Student: What is the target?

Tutor: A Branchiostoma protein annotated as containing a disease resistance R13L4/SHOC-2-like leucine-rich repeat domain. The site spans strands and loops bearing aromatic, polar and charged side chains. All structures and binding outcomes here come from computational prediction, not measurement.

Student: The target sequence is: MSYRRHLRLRLENDPKNGGRKKLKLVGKDLSGGLPYDLFDLSELEVLELSPERQSCLLYRLEKLPKEIGRLVNLKVLMLDTNELRELPAELSNLRHLERLALSNNRLKTLPQDFSDLKSLQSLHLVNNQFEEFPLEVCYLECLTFLDVSDNKLTSLPEEISYMGRLETFLLFFNELRSLPDRICKMKTLKTLWLGKNKLTTLPKHFGRLKDLDWGYRQHSSNIDGNPLRKPPLEVCRRGPMDIARYFAMKEGWKDGDPDSDYEETQERDQEEDERKATRHTHNGHV

Our first template, a 63-residue minibinder, is: MTEKEKLEELIKILDEEEEDLAEIFRWYAYNHNSPDINLKERYEVTELYREIRELKEKVKKKL

A model of the two together, with the target as the first chain:
């Protein structure tokens, strides 16, 4: 009762997000769990449920209630530094959500309908427990920034190439052994950080990623700390042009040859899209 | 101070350092498209966060 009145009076305009309606709950606000009337604030656009240093927080969320899906106007949701092991399926109802911060939790999976977050531009999954890349993320068509650093990923699915607007992909401190060949199709990438993985090779067409800001200003955090042999680490540190030159010389690849893989790749993408549509029409077989 | 009290105080200090680093991750979540973003700093903060996490687990084992 008193929380309901007080919560609306605590709404403020967020100067960092164009004056959006914002609520921040920290410390003693959370001592009895999330206030149940929080989810009546349908005008809310920015919700912060992250611990704050000055509050001496001991109150970390272990569960996010399904009622989060009632906050349909949310554009920014900050849930970092909690104890979340899973997310409710109703999170996917937040069709206007643009930024989702989930770093420093205990997540291993994302909800099956996570791809319904059609407006999501920025996703932060640093320091979670992902052992497999959450495939649902590959279908986030508006995503421009993805950070899955400090997880336990051993590989990436080819479907990452469906992220047609991704500009920044941070993957350092994982256990990646290889990259899928289709990463070479992600021409929107400007930042790709692969440091501290277990990579032994890069895809031979890696040099097609011509827009990458590869390393001099970034001090080679893009690739350092991998047991790279093909190309060797020193070649990889020089960037996509030198990587392409290595494969051209080492693999007998001719300079200036037409890129038949480009034409073939476009045909495969069309075929994969057709296969996805067909799979959805089958009688429940996976 | 007893040994147990010393270990509990160390965990408190490590919690404070962890929270300081978490604020930096929060800043990057709000400002990921800023031209002022320093990805080298992001990388180094991640290294520190991992070290603190490991140290906290070692201390908790002794309690």
């Amino acid at each position: 009762m008193s929380y309901r009145r007080h919560l609306r009076l605590r709404l403020e305009n967020d100067p960092k997000n164009g004056g959006r309606k914002k609520l921040k709950l920290v410390g003693k606000d959370l001592s009895g769990g999330l206030p149940y009337d929080l989810f009546d604030l349908s005008e809310l656009e920015v919700l912060e449920l992250s611990p704050e240093r000055q509050s001496c927080l001991l109150y970390r969320l272990e569960k996010l209630p399904k009622e989060i899906g009632r906050l349909v106007n949310l554009k920014v949701l900050m849930l970092d530094t909690n104890e979340l092991r899973e997310l409710p399926a109703e999170l996917s109802n937040l069709r206007h959500l643009e930024r989702l911060a989930l770093s420093n939790n205990r997540l291993k999976t994302l909800p099956q309908d996570f791809s319904d977050l059609k407006s999501l531009q920025s996703l932060h999954l640093v320091n979670n427990q992902f052992e497999e890349f959450p495939l649902e993320v590959c279908y986030l068509e508006c995503l421009t920034f993805l950070d899955v650093s400090d997880n336990k990923l051993t590989s990436l699915p080819e479907e990452i190439s469906y992220m047609g607007r991704l500009e920044t992909f941070l993957l350092f401190f994982n256990e990646l052994r290889s990259l899928p060949d289709r990463i070479c199709k992600m021409k929107t990438l400007k930042t790709l950080w692969l440091g501290k993985n277990k990579l032994t090779t890069l895809p031979k067409h890696f040099g097609r990623l011509k827009d990458l800001d590869w390393g001099y200003r970034q001090h080679s955090s893009n690739i350092d700390g991998n047991p790279l042999r093909k190309p060797p680490l020193e070649v990889c540190r020089r960037g996509p042009m030198d990587i392409a030159r290595y494969f051209a010389m080492k693999e007998g690849w001719k300079d200036g040859d037409p890129d038949s893989d480009y034409e073939e790749t476009q045909e495969r993408d069309q075929e994969e899209d057709e296969r996805k549509a067909t799979r959805h029409t089958h009688n429940g077989h996976v | 101070m007893t040994e147990k009290e010393k270990l509990e105080e160390l965990i408190k200090i490590l919690d404070e350092e962890e929270e300081d680093l978490a604020e930096i991750f929060r800043w990057y979540a709000y400002n990921h498209n800023s031209p002022d973003i320093n990805l080298k700093e992001r990388y180094e903060v991640t290294e520190l966060y991992r070290e603190i996490r490991e140290l906290k687990e070692k201390v908790k084992k002794k309690l």

Substitutions are always in the binder, and the residues they contact are the target's. One candidate combines F25V and R50K. Phe25 rests on Val126, while Arg50 salt-bridges Asp150 and lies against Phe173. What happens to the interaction?

Tutor: It is predicted to loosen. No reliable pose emerges, so neither substitution can be singled out.

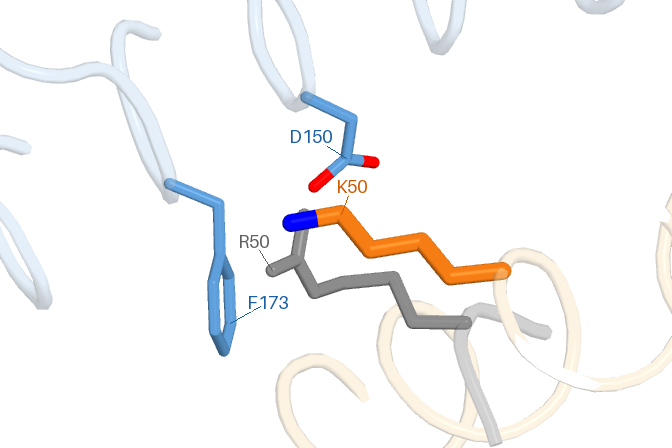
R50K near target Asp150 and Phe173, with the old side chain gray, the new one orange and target residues blue. Each close-up shows one of several predicted models, with close polar atoms joined by dashes; the description keeps to bonds found in a majority of the models.

Student: Would binding be better or worse with K40L and R50K? Lys40 touches His219.

Tutor: Worse, the prediction says. Leu40 only grazes Trp193 and Gln218, while Lys50 keeps arginine's partners. Losing the His219 contact may contribute.

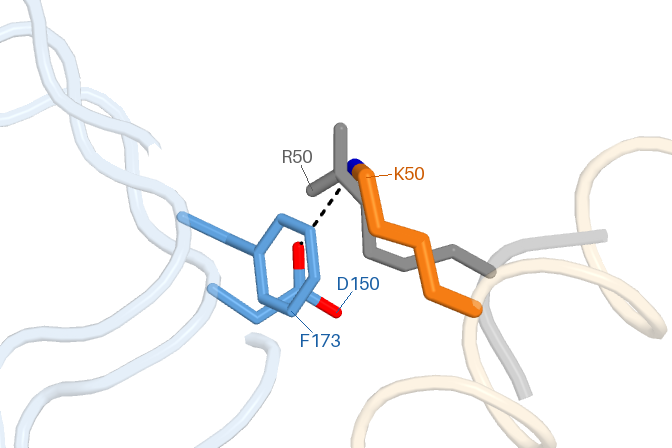
R50K beside target Asp150 and Phe173.

Student: Are E23G and Y30I worth it? Glu23 brushes Arg53. Tyr30 contacts Asn17, Val76 and Met78, and its backbone hydrogen-bonds to Arg99.

Tutor: Not for binding; no change is expected. Gly23 has no lasting partner, but Ile30 retains Met78 and the backbone bond, suggesting the ring is dispensable.

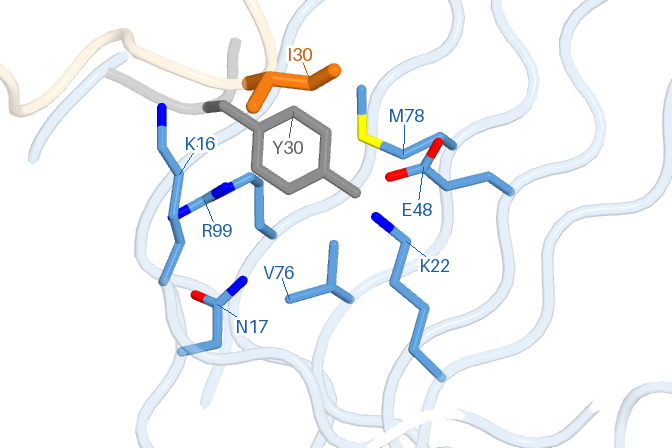
Y30I near target Met78 and Arg99.

Student: Tell me whether Y43N with R50L affects binding. Tyr43 lies against Phe172, Phe173, Trp193, Lys196 and Ser221.

Tutor: It seems to: predicted binding weakens sharply, with no dependable pose. Removing both a ring from that aromatic patch and the charge facing Asp150 is probably too much.

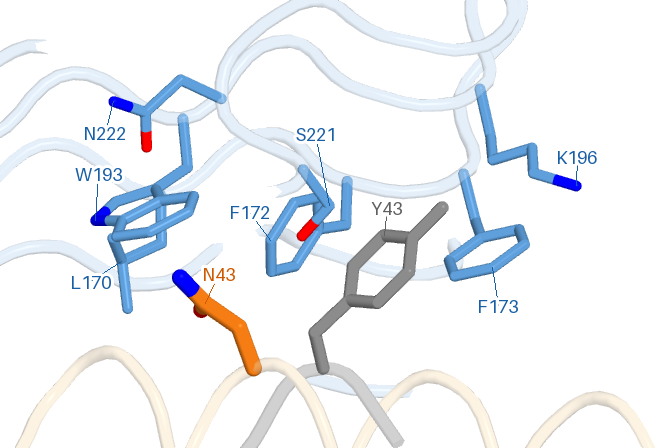
Y43N near target Phe172, Phe173 and Trp193.

Student: I'm curious whether Y43F, T46V and R50K hold the target more firmly. Thr46 touches Phe172 and Phe173.

Tutor: No, about as firmly in the model. Phe43 keeps the aromatic partners, Val46 meets Val126 and Phe173, and Lys50 keeps the salt bridge. Preserving ring and charge apparently suffices here.

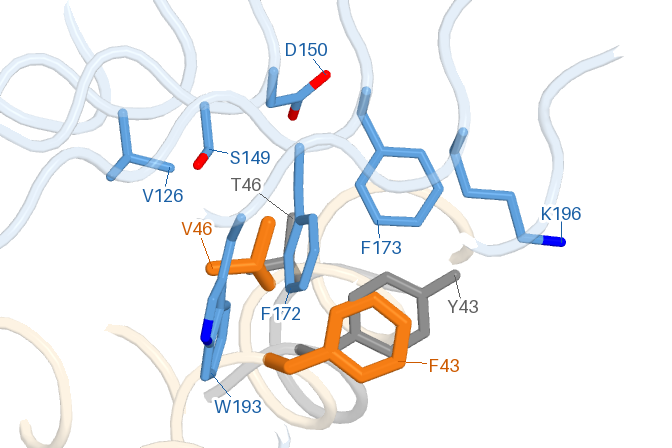
Y43F and T46V near target Val126, Phe172, Phe173 and Trp193.

Student: Assess whether E19Q and F25D damage binding. Glu19 rests on Arg53, and Phe25 on Val126.

Tutor: They don't; predicted binding improves, making this the template. Gln19 keeps Arg53 and adds hydrogen bonds to Arg60 and the Pro51 backbone. Asp25 barely reaches Ser103 and Asn104. The added bonds may help, as may a smaller, polar residue at 25.

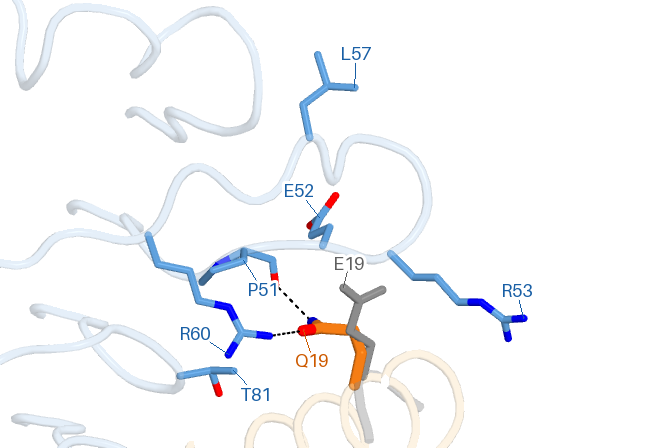
E19Q near target Pro51, Arg53 and Arg60.

Student: What do D25M, Y43F and R50K do? Asp25 skims Ser103 and Asn104, Tyr43 sits on the aromatic patch, and Arg50 pairs with Asp150.

Tutor: They loosen the modelled interaction greatly. Met25 settles on Val126, and binder Gln19 loses Arg60. Phe43 and Lys50 keep their partners and were tolerated earlier, so suspicion falls on methionine.

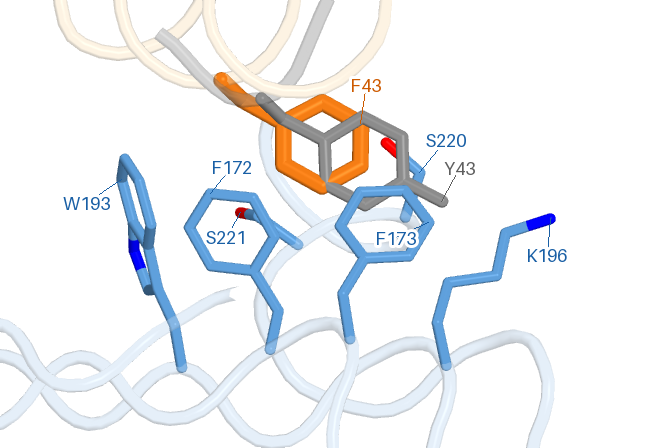
Y43F against target Phe172, Phe173 and Trp193.

Student: Better or worse after Q19A, Y30M and H32Y? Gln19 contacts Pro51, Arg53 and Arg60. Tyr30 now meets Glu48, Met78 and Arg99. His32 hydrogen-bonds to Ser122 and touches His124 and Phe145.

Tutor: Better, by prediction, and this becomes the template. Ala19 keeps only Arg53, so glutamine's bonds look unnecessary. Met30 retains Met78 and the backbone bond. Tyr32 spreads across Arg99, Ser122, His124 and Phe145, perhaps covering them better. Binder Asp25 also gains a hydrogen bond to Asn104, and Leu39 a backbone bond to Gln218. No substitution earns the credit alone.

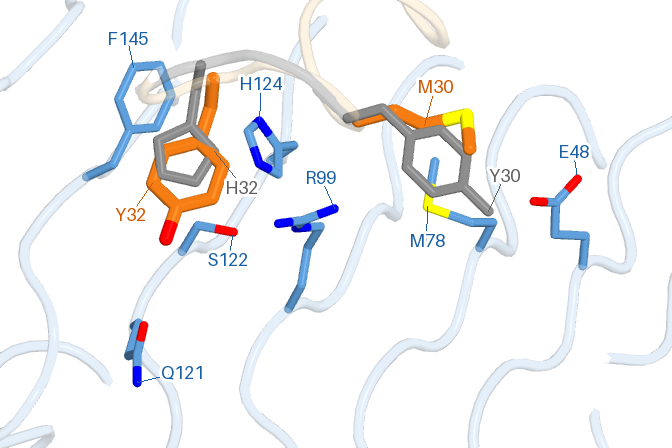
Y30M and H32Y near target Met78, Arg99, His124 and Phe145.

Student: Is I37R with R50K worthwhile? Ile37 leans on His219, and Arg50 on Asp150 and Phe173.

Tutor: Probably not; binding is predicted to fall. Arg37 trades His219 for a hydrogen bond to Thr168, possibly a poor exchange for a charged group. Lys50 keeps its partners but could contribute.

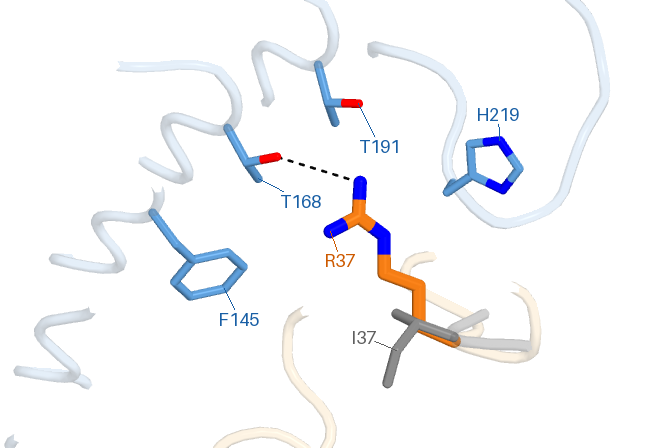
I37R near target Thr168 and His219.

Student: Do E23K, M30K and R50K affect binding? Glu23 hydrogen-bonds to the Arg53 backbone, and Met30 covers Met78.

Tutor: They seem to: computed binding weakens. Lys23 switches to the Glu52 backbone, and Lys50 holds Asp150. Lys30 salt-bridges Glu48 but sits near target Lys22 and Lys24, where repulsion may outweigh that gain.

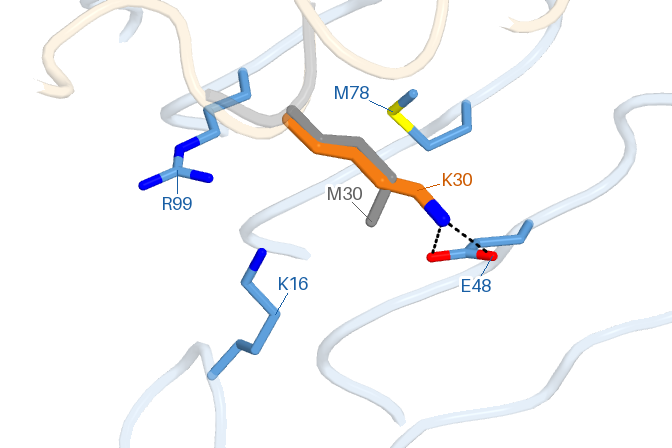
M30K near target Glu48, Met78 and Arg99.

Student: Would D25T, T46Y and R50H grip more firmly? Asp25 bonds to Asn104, Thr46 touches Asp150, Phe172 and Phe173, and Arg50 has its salt bridge.

Tutor: No, less firmly, as modelled. Tyr46 gains contacts, including a hydrogen bond to Asp147, but Thr25 hardly reaches Asn104 and His50 offers Asp150 only a hydrogen bond. Binder Arg26 also loses its salt bridge to Asp80. The lost charge pairs plausibly outweigh the extra packing.

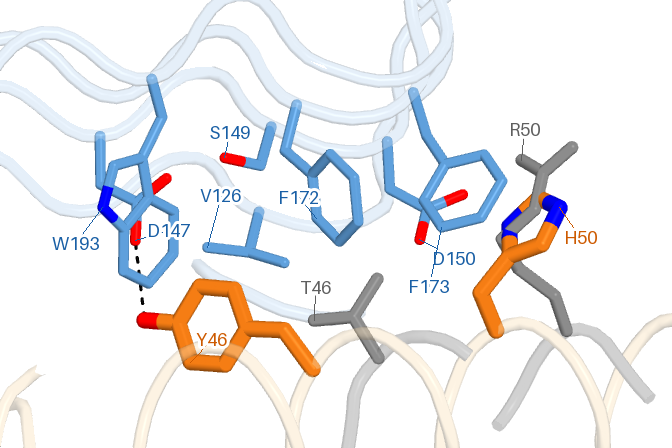
T46Y and R50H near target Asp147, Asp150 and Phe173.

Student: Assess whether Y32E, I37N and R50L do damage. Tyr32 covers Arg99, Ser122, His124 and Phe145, Ile37 meets His219, and Arg50 pairs with Asp150.

Tutor: They do; predicted binding suffers badly. Glu32 salt-bridges Arg99 and hydrogen-bonds to Ser122 and His124, yet Asn37 finds no stable partner and Leu50 cannot balance Asp150's charge. The backbone bonds of binder Met30 and Leu39 vanish too, so several losses may add up.

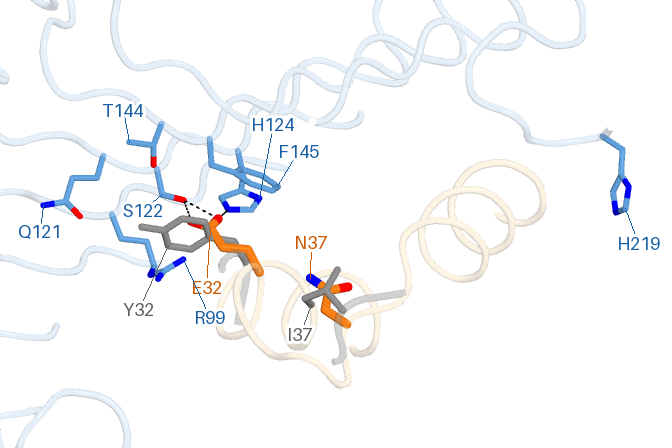
Y32E and I37N near target Arg99, His124 and His219.

Student: What do Y43F and Y49H do to the interaction? Tyr43 contacts the aromatic patch and Lys196, and Tyr49 rests on Asn104.

Tutor: They tighten it in the prediction, giving a new template. Phe43 keeps the same partners, His49 just brushes Asn104 and Asn127, and binder Glu23 now leans on Arg53. These small shifts don't clearly explain the gain.

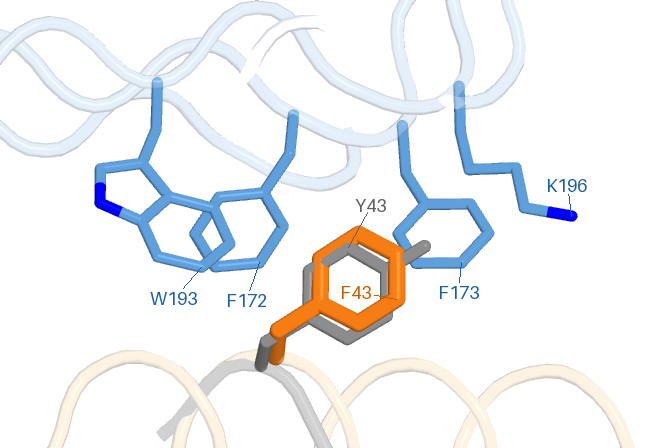
Y43F beside target Phe172, Phe173, Trp193 and Lys196.

Student: Better or worse with R26T and Y28F? Arg26 salt-bridges Asp80, touches Ser50 and bonds to the Pro51 backbone. Tyr28 has no regular partner.

Tutor: Neither; binding is expected to be similar. Phe28 stays out of contact, and Thr26 hydrogen-bonds to Asp80, which may be enough to satisfy that carboxylate.

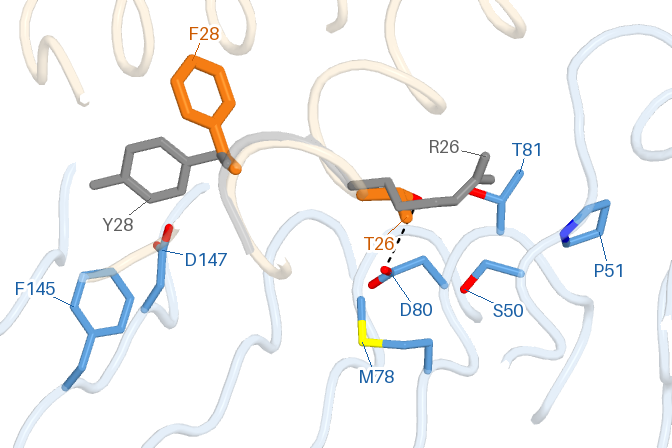
R26T and Y28F, with target Ser50, Pro51 and Asp80.

Student: I'm thinking about D25R and N38H. Asp25 bonds to Asn104, and Asn38 touches Gln218. Worth it?

Tutor: Probably not; a steep fall in binding is predicted. Arg25 moves onto Val126, His38 has no consistent contact, and binder Glu23 loses Arg53. As with methionine, a long side chain at 25 may disturb how the first helix sits.

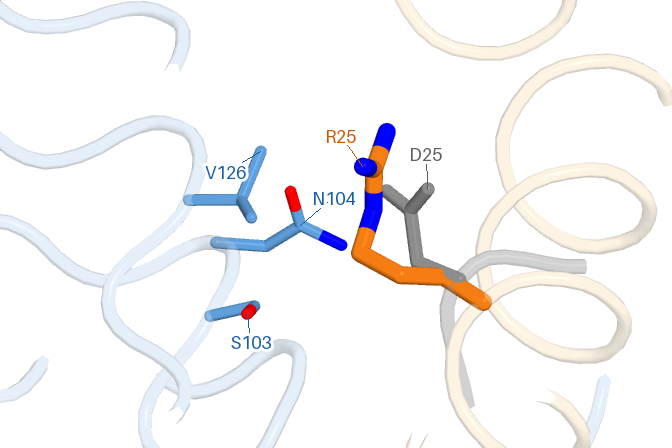
D25R near target Ser103, Asn104 and Val126.

Student: Tell me whether Y28S and I37W affect binding. Tyr28 lacks a steady partner, and Ile37 now just grazes Gln218.

Tutor: They don't appear to in the model. Ser28 stays free, and Trp37 reaches Phe145 and Leu170. Binder Leu39 trades His219 for Thr191 and Arg42 loses Phe172, perhaps cancelling the benefit.

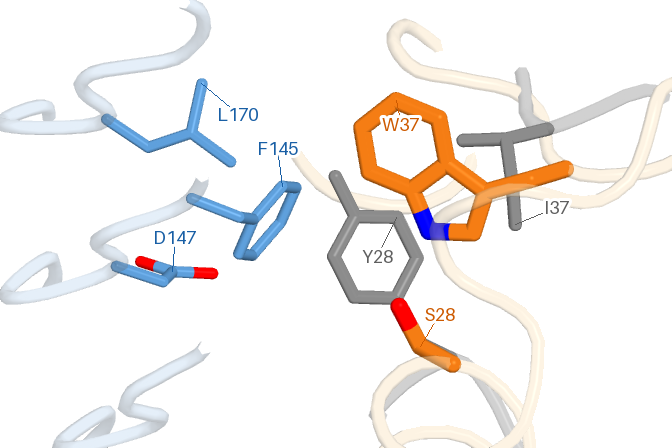
I37W and Y28S, with target Phe145 and Leu170.

Student: Which candidate is best overall?

Tutor: The one that adds Y43F and Y49H. It carries E19A, F25D, Y30M, H32Y, Y43F and Y49H relative to the start, and is predicted to bind far better, with a confident interface. Its sequence is: MTEKEKLEELIKILDEEEADLAEIDRWYAMNYNSPDINLKERFEVTELHREIRELKEKVKKKL

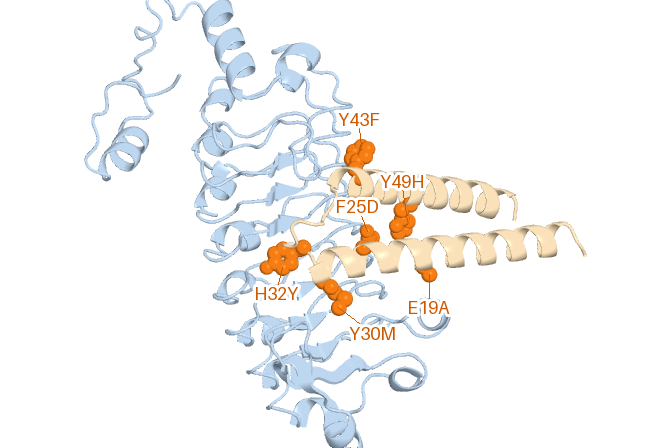
The final complex, with the target pale blue, the binder pale orange and side chains differing from the start as orange spheres.

Student: So what does this target want from a binder?

Tutor: On the second helix, the predictions favor an aromatic ring at 43 against target Phe172, Phe173 and Trp193, and a positive charge at 50 facing Asp150, with arginine safer than lysine. Binder Leu39 on Trp193, Arg42 on Asp147 and the binder's own Arg53 on Asp150 also carry the interface, though they are never varied.

On the first helix and loop, they favor aspartate at 25 near Asn104, an uncharged residue at 30 over Met78, tyrosine at 32 over His124 and Phe145, a hydrophobic residue at 37, and a partner for Asp80 at 26. Position 28 looks tolerant.

They disfavor long side chains at 25, lysine at 30 near the target's lysines, and losing the ring at 43 or the charge at 50. Since substitutions always come in groups, each preference remains an inference.